# Reading side-chain swaps in a nanobody against phenylacetate–CoA ligase

The surface this nanobody covers on bacterial phenylacetate–CoA ligase takes in the start of the target chain, parts of its helices and strands, and nearby loops. All structures and binding outcomes here are computer predictions, not measurements.

Target sequence: MFVDPEQIAEISRKHPGLGRLRLVVDWVNQADVMTLKVEAPQPSPDLEKAMTDTIRTVCKVGGKVEFASVGALPNDGKVIDDVRKYT

Starting nanobody: QVQLVESGGGLVQAGGSLRLSCAASRRIDNLVAMAWFRQAPGKEREFVAKIYWDDGSTTYGDSVKGRFTISRDNAEYLVYLQMDSLKPEDTAVYYCAAMELPSPDDPDKWRTYWGQGTQVTVSS

This is the structural model for those sequences.
Amino acid sequence: MFVDPEQIAEISRKHPGLGRLRLVVDWVNQADVMTLKVEAPQPSPDLEKAMTDTIRTVCKVGGKVEFASVGALPNDGKVIDDVRKYT
Amino acid sequence: QVQLVESGGGLVQAGGSLRLSCAASRRIDNLVAMAWFRQAPGKEREFVAKIYWDDGSTTYGDSVKGRFTISRDNAEYLVYLQMDSLKPEDTAVYYCAAMELPSPDDPDKWRTYWGQGTQVTVSS
């Protein structure tokens, strides 16, 4: 995965007050898809747009933001979960 | 479709050096970055190094910092990995990767291309 954990940490620093972040990279409909899952106490469309813009700035490519309840993301130590099949 | 072809792998003694090369089969418009990854038997693929194509900035995995150097030939779409002070732990298949953003107006539609890999074996 071209995005590294320090880039995820930078996104977190630019949007304080959130829970865990988890980047999921998948292969869907013959395209790479990057989704940043975000534990947010108060999700909103404004926060979604702001974080989407931050992903583009920090990672130099676009991704989607999905909000989750605080505590909802897996507590397994992974910040980046690349689930693509390489064949 | 872009094909990436790695070369320069081989057998080397610990403390030695190798230089890997990766060539793209055609020009890659809107190339964001090129990178090296490696995979040892029974392990997950591990990030080694990347170079951003716009400004040449580089990032390295912790296990190779100070020993490996990524570089590029911008005009020829070539990327290199100079591997110095090699250890048996560096034994792996090394993969070249490229990240393209084919349409800058749609930043969500990026692509990753992978090479077939080149074997590096470091004997003790």
């Amino acid at each position: 995965m071209f995005v590294d954990p320090e880039q995820i940490a930078e996104i977190s620093r630019k949007h304080p007050g959130l829970g865990r972040l988890r980047l999921v990279v998948d292969w869907v409909n013959q395209a790479d898809v990057m989704t940043l899952k975000v534990e947010a106490p108060q999700p909103s469309p404004d926060l979604e747009k702001a974080m989407t813009d931050t992903i583009r700035t920090v990672c130099k490519v676009g991704g989607k933001v999905e909000f989750a309840s605080v505590g909802a993301l897996p507590n397994d130590g992974k910040v980046i979960d690349d689930v693509r099949k390489y064949t | 479709q872009v094909q990436l072809v790695e070369s320069g792998g081989g057998l080397v003694q610990a403390g030695g050096s190798l230089r890997l090369s990766c060539a793209a089969s055609r020009r890659i418009d809107n190339l964001v970055a090129m990178a090296w990854f490696r995979q040892a038997p029974g392990k997950e693929r591990e990030f080694v190094a990347k170079i951003y194509w716009d400004d040449g900035s580089t990032t390295y995995g912790d296990s190779v910092k100070g020993r490996f150097t990524i570089s590029r030939d911008n005009a020829e779409y070539l990327v290199y990995l100079q591997m110095d002070s090699l250890k048996p732990e560096d034994t792996a298949v090394y993969y070249c990767a490229a990240m393209e953003l084919p349409s800058p107006d749609d930043p969500d539609k990026w692509r990753t291309y992978w090479g077939q890999g080149t074997q590096v074996t470091v004997s003790s």

Numbering runs sequentially along each chain, not by an antibody scheme. Residues are the nanobody's unless marked as the target's, and CDR1 to CDR3 are its binding loops. Each design is compared with the baseline, the best so far, which changes only when a design improves on it.

## Glycine in place of Leu101

Is this CDR3 variant worth synthesizing for tighter binding?

Prediction: No, it probably binds worse. Leu101 only grazes target Lys60, yet glycine leaves no reliable binding pose. The added flexibility may unsettle the loop.

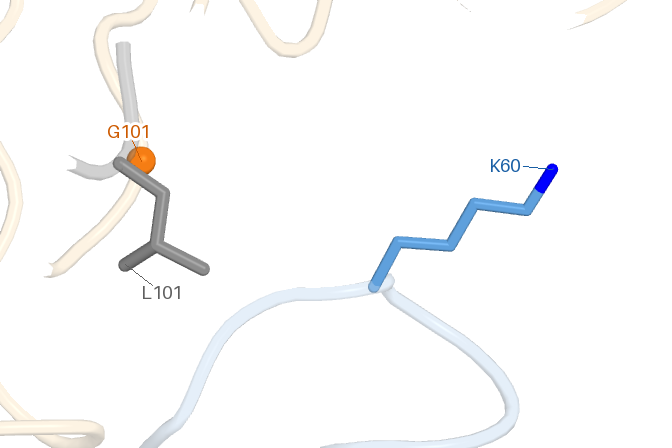
Glycine in place of Leu101 near target Lys60, with the old side chain gray, the new residue orange and the target blue. Throughout, dashed lines are the polar contacts of just the one model drawn; the description keeps to bonds found in a majority of the models.

## Leucine in place of Ala97

Would this CDR3 swap cost the nanobody grip?

Prediction: Yes, its grip would loosen. Ala97 rests against target Phe2, while the leucine design finds no dependable pose. A branched hydrophobic group may fit poorly here.

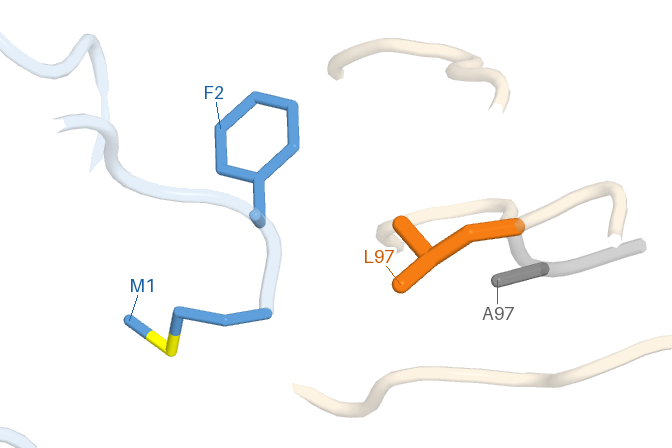
Leucine in place of Ala97, with target Met1 and Phe2.

## Arginine in place of Lys109

Assume this CDR3 swap is made. Does binding drop?

Prediction: No, it rises, and this becomes the baseline. Lysine has no lasting contact. Arginine, with more hydrogen-bond donors, bonds to the backbone of target Val28 and Asn29 and lies against target Ala31.

Trp110 trades its hydrogen bond to target Gly62 for a backbone pairing with target Asp32 and contact with target Val33. Asp55 gains a salt bridge to target Lys60, while framework Trp114 leaves target Tyr86.

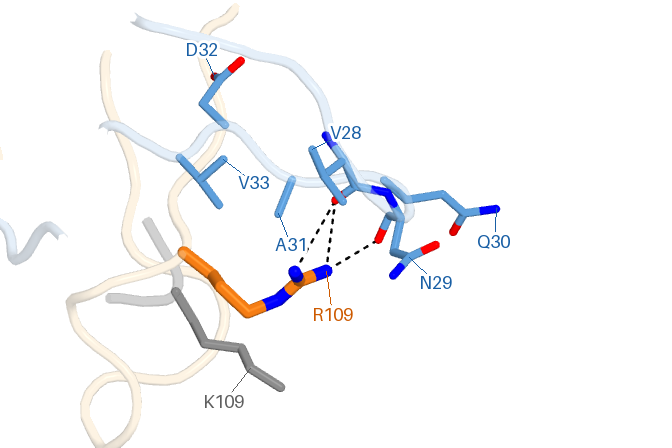
Arginine in place of Lys109, with target Val28 through Val33.

## Threonine in place of Asp108

Does this CDR3 swap do anything to binding?

Prediction: Yes, it strengthens it, and threonine is kept. Contact with target Gly62 survives, but aspartate's salt bridge to target Arg56 and hydrogen bond to target Gly63 disappear. Val32 newly touches target Lys60. These contacts do not readily explain the gain.

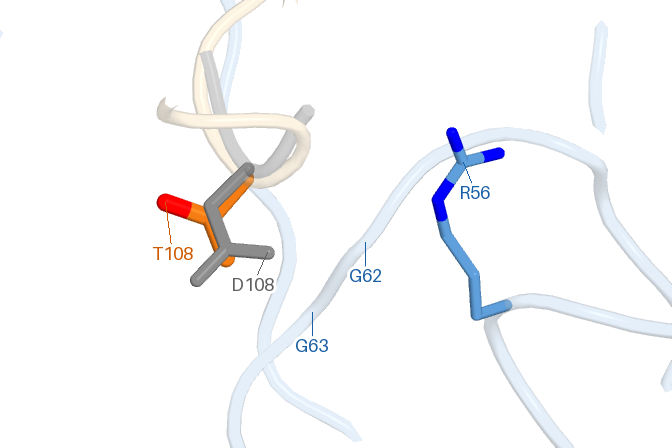
Threonine in place of Asp108, with target Arg56, Gly62 and Gly63.

## Leucine in place of Pro102

Does this CDR3 swap weaken or strengthen binding?

Prediction: It strengthens it, and leucine joins the baseline. Proline makes no steady contact, whereas leucine reaches target Ala31, probably burying a little more hydrophobic surface.

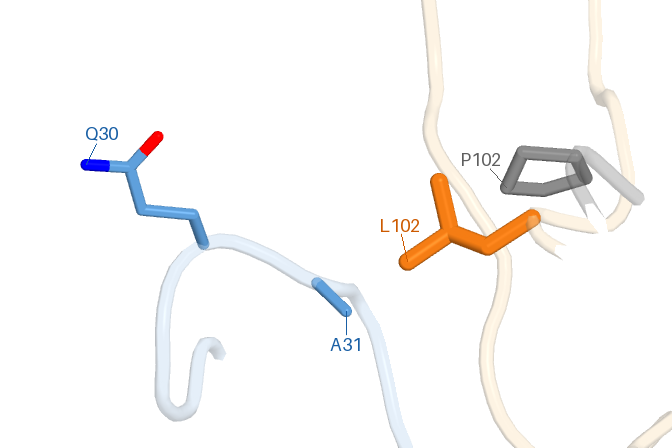
Leucine in place of Pro102, with target Gln30 and Ala31.

## Aspartate in place of Ser57

For tighter binding, is this CDR2 variant worth making?

Prediction: Probably not; binding looks unchanged, so serine stays. Serine brushes target Lys60, but aspartate forms no stable contact despite its complementary charge. Asp54 also loses its packing against that lysine.

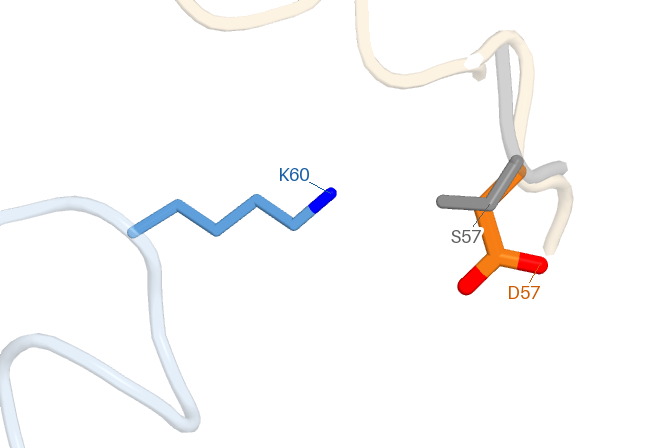
Aspartate in place of Ser57, with target Lys60.

## Arginine in place of Trp110

If this CDR3 variant were made, would it lose grip?

Prediction: Yes, its grip would loosen greatly. Tryptophan hydrogen-bonds to target Asp32 and nestles against it and target Val33, Met34 and Val61. Arginine yields no credible pose, probably because a flexible, charged chain cannot replace a broad ring on this largely hydrophobic patch.

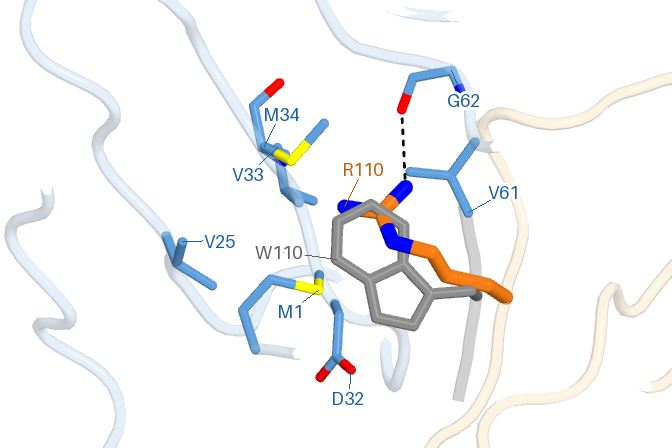
Arginine in place of Trp110, with target residues including Asp32, Met34 and Val61.

## Phenylalanine in place of Tyr52, serine in place of Asp54

Assume both CDR2 swaps are introduced. Does binding fall?

Prediction: Yes, steeply. Phenylalanine still leans on target Lys60 but lacks the hydroxyl that bonds to target Gln7. Serine gives up aspartate's packing and salt bridge with the lysine. Either loss could contribute.

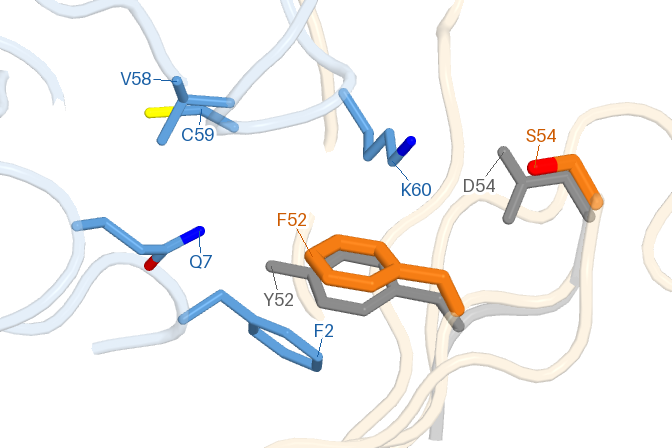
Phenylalanine in place of Tyr52 and serine in place of Asp54, with target residues including Gln7 and Lys60.

## Isoleucine in place of Leu101

Does this CDR3 swap affect binding at all?

Prediction: Not really, so leucine remains. Leu101 now touches target Val61, as does isoleucine, while Trp110 exchanges target Met34 for target Val25. Alongside the glycine result, this suggests that either hydrophobic side chain can support the loop.

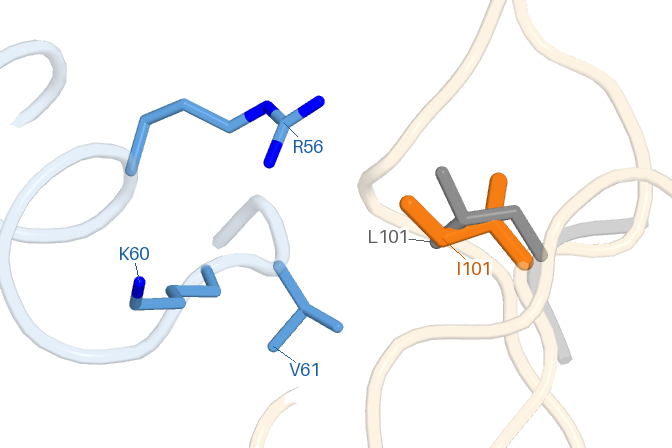
Isoleucine in place of Leu101, with target Arg56, Lys60 and Val61.

## Glutamate in place of Ala97, alanine in place of Met99

Does this CDR3 pair weaken or strengthen binding?

Prediction: It strengthens it, and both swaps are carried forward. Position 97 loses contact with target Phe2, while position 99 keeps Phe2 but releases target Val61.

Target Phe2 moves from Ala33 and Ala35 to Val32 and Tyr52, and target Met1 from framework Phe37 to Trp110. The start of the target chain may settle better this way, though neither swap can be credited alone.

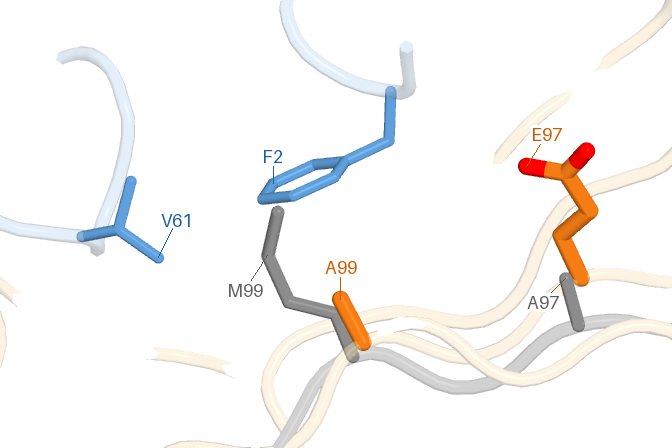
Glutamate in place of Ala97 and alanine in place of Met99, with target Phe2 and Val61.

## Asparagine in place of Pro107

Would this CDR3 variant be worth synthesizing to tighten binding?

Prediction: Probably not; binding looks level, and proline stays. Both residues lie against target Arg56 and pair with target Gly62 backbone to backbone, a bond that needs no proline ring. Tyr52 adds packing on target Cys59 without evident benefit.

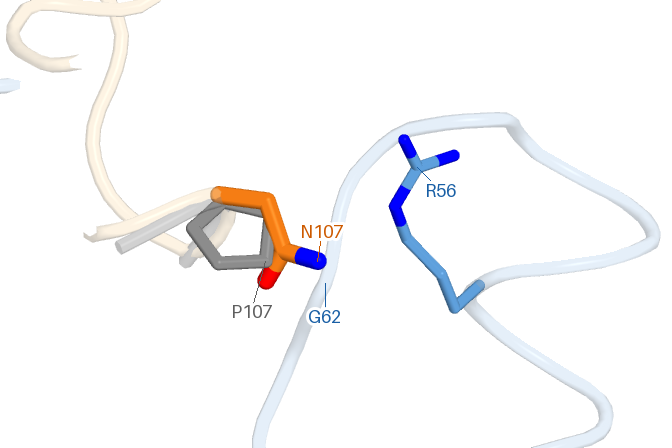
Asparagine in place of Pro107, with target Arg56 and Gly62.

## Glutamine in place of Tyr52

Would the nanobody lose grip with this CDR2 swap?

Prediction: Yes, a great deal. Tyrosine packs against target Phe2 and Lys60 and hydrogen-bonds to target Gln7 and the Cys59 backbone. Glutamine merely skims Gln7 and Lys60, and Asp55 loses its salt bridge. Polarity apparently cannot replace the ring's reach and packing.

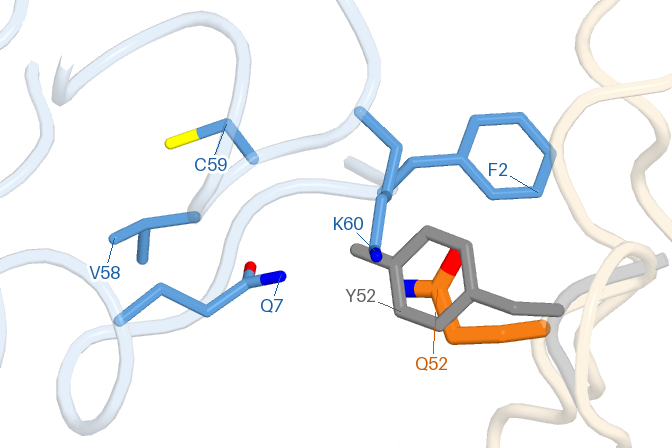
Glutamine in place of Tyr52, with target residues including Phe2, Gln7, Cys59 and Lys60.

## Alanine in place of Asp54

Suppose this CDR2 swap is made. Does binding drop?

Prediction: Yes, it drops. Alanine loses aspartate's packing and salt bridge with target Lys60, and the Asp55 bridge goes too. As with the earlier serine, a small neutral side chain seems unable to hold this lysine.

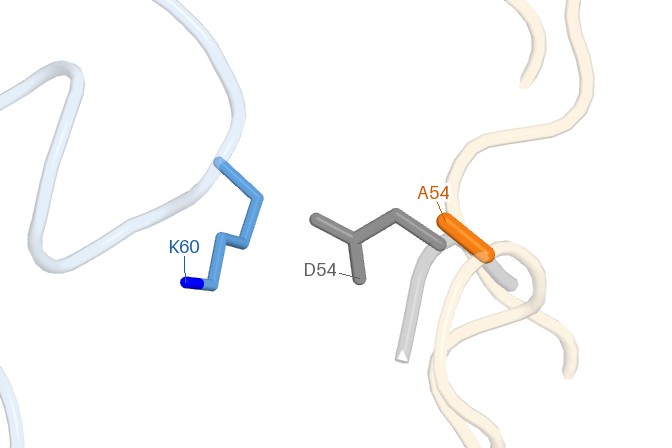
Alanine in place of Asp54, with target Lys60.

## Aspartate in place of Arg109

Does this CDR3 swap make any difference to binding?

Prediction: Yes, it weakens it sharply. Short and negative, aspartate cannot donate arginine's hydrogen bonds to the backbone of target Val28 and Asn29. Positions 109 and 102 both leave target Ala31, and Trp110 loses its backbone pairing with target Asp32. New contacts, including a Glu97 salt bridge to target Arg84, do not compensate.

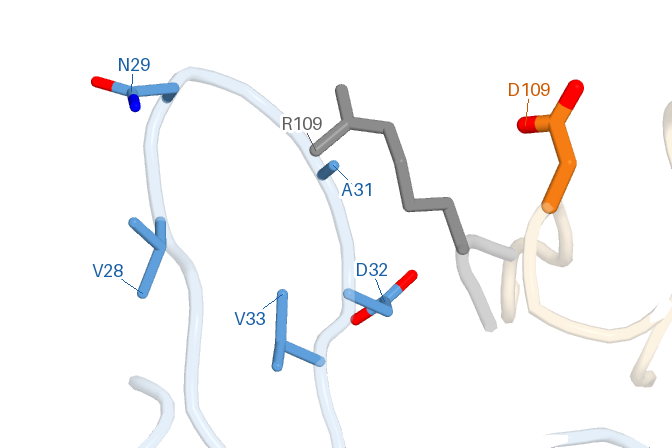
Aspartate in place of Arg109, with target residues including Val28, Asn29 and Ala31.

## Tryptophan in place of both Ala33 and Thr108

Do these CDR1 and CDR3 swaps weaken or strengthen binding?

Prediction: They weaken it greatly. Ala33 lightly touches target Phe2, and Thr108 sits against target Gly62. With two large rings, no convincing pose emerges. Crowding is plausible at either site.

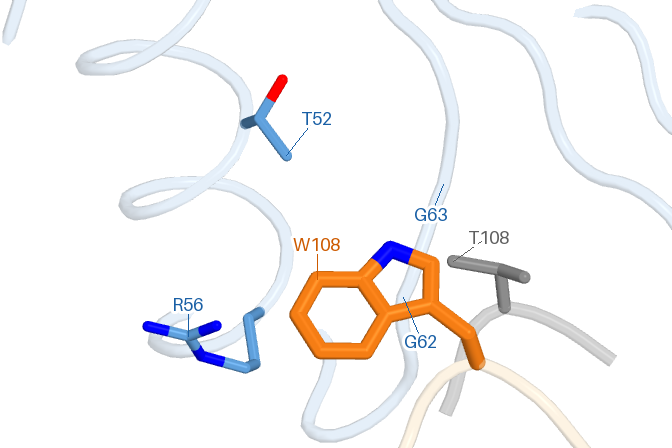
Tryptophan in place of Thr108, with target Thr52, Arg56, Gly62 and Gly63.

## Aspartate in place of Val32, histidine in place of Thr112

Is this CDR1 and CDR3 variant worth making for tighter binding?

Prediction: No, it probably binds far worse. Val32 contacts target Phe2, Lys60 and Val61, while Thr112 hydrogen-bonds to target Asp32 and Arg84. The variant has no reliable pose, perhaps from burying a charge, disturbing those bonds, or both.

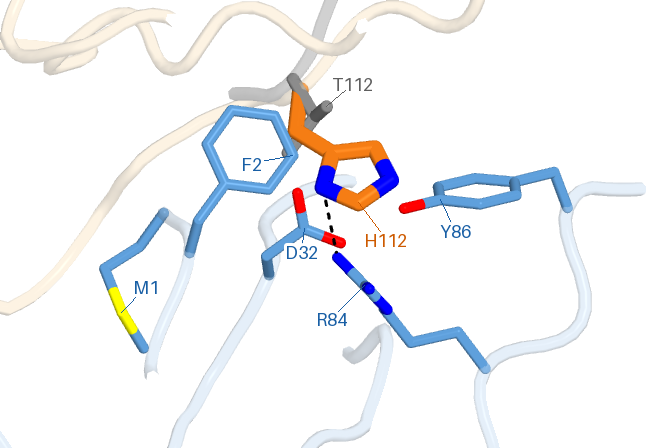
Histidine in place of Thr112, with target residues including Asp32 and Arg84.

## Isoleucine in place of Ala99, arginine in place of Trp110

Would these CDR3 swaps loosen the nanobody's grip?

Prediction: Yes, severely. Ala99 touches target Phe2, and Trp110 now spans target Met1, Phe2, Asp32, Val33, Met34 and Val61. The pair leaves no trustworthy pose. Arginine did the same alone, so isoleucine's effect is unknown.

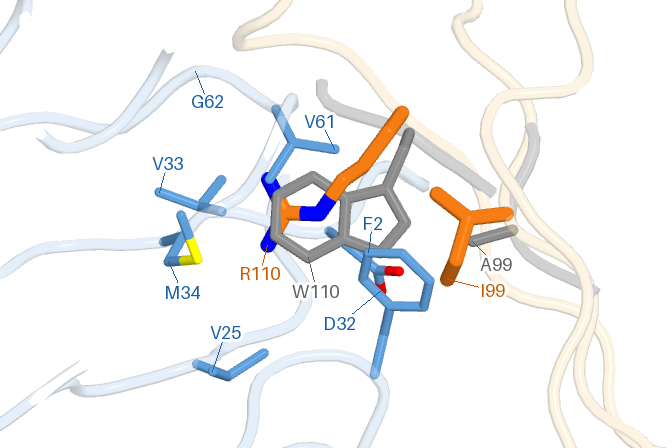
Isoleucine in place of Ala99 and arginine in place of Trp110, with target residues including Phe2, Asp32 and Val61.

## Tryptophan in place of Val32

Assume this CDR1 swap is introduced. Does binding decline?

Prediction: Yes, by a wide margin. Tryptophan keeps valine's contacts with target Phe2, Lys60 and Val61 and adds hydrogen bonds to the target's Cys59 and Lys60 backbone. However, Tyr52 loses packing on Phe2, and Asp54 on Lys60. The ring may displace its neighbors, though contacts alone hardly explain so large a loss.

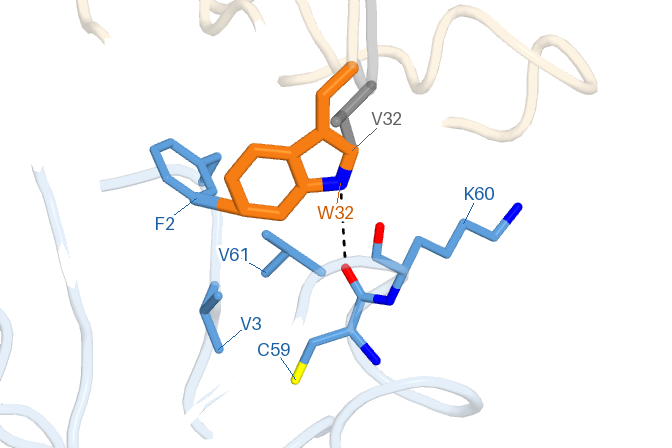
Tryptophan in place of Val32, with target residues including Phe2, Cys59, Lys60 and Val61.

## What this target wants from a binder

The best design carries Glu97, Ala99, Leu102, Thr108 and Arg109. It is predicted to bind far better than the starting nanobody, with moderate confidence in its modelled interface.

Final nanobody: QVQLVESGGGLVQAGGSLRLSCAASRRIDNLVAMAWFRQAPGKEREFVAKIYWDDGSTTYGDSVKGRFTISRDNAEYLVYLQMDSLKPEDTAVYYCEAAELLSPDDPTRWRTYWGQGTQVTVSS

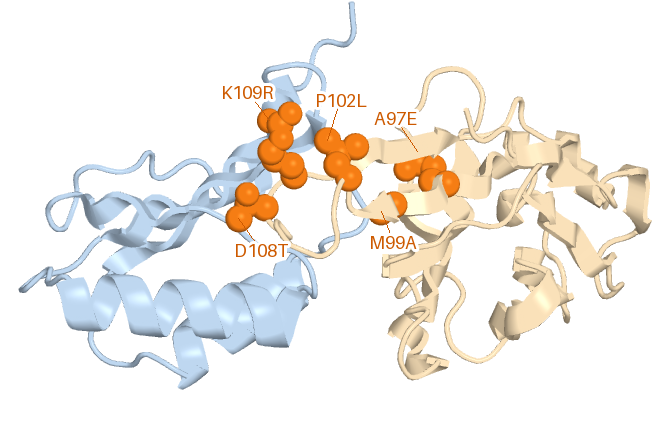
The final complex, with the target pale blue, the nanobody pale orange and changed side chains as orange spheres.

The predictions favor a hydrophobic center: Trp110's broad ring across target Met1, Phe2, Met34 and Val61, with compact Val32 and Ala99 beside Phe2. Alanine at 99 is supported only together with Glu97. Leucine suits position 102, threonine suits 108, and leucine or isoleucine serves at 101.

Around that center, they favor Arg109 donating hydrogen bonds to the target backbone, Tyr52 combining a ring with a hydroxyl, and acidic Asp54 and Asp55 facing target Lys60. Lys50 bonds to target Phe2, Asp4 and Gln7, and Thr112 to target Asp32 and Arg84, though neither is tested alone.

The predictions argue against arginine at 110, aspartate at 109, glutamine at 52, alanine at 54, glycine at 101, leucine at 97 and tryptophan at 32, where extra hydrogen bonds still come with much weaker predicted binding.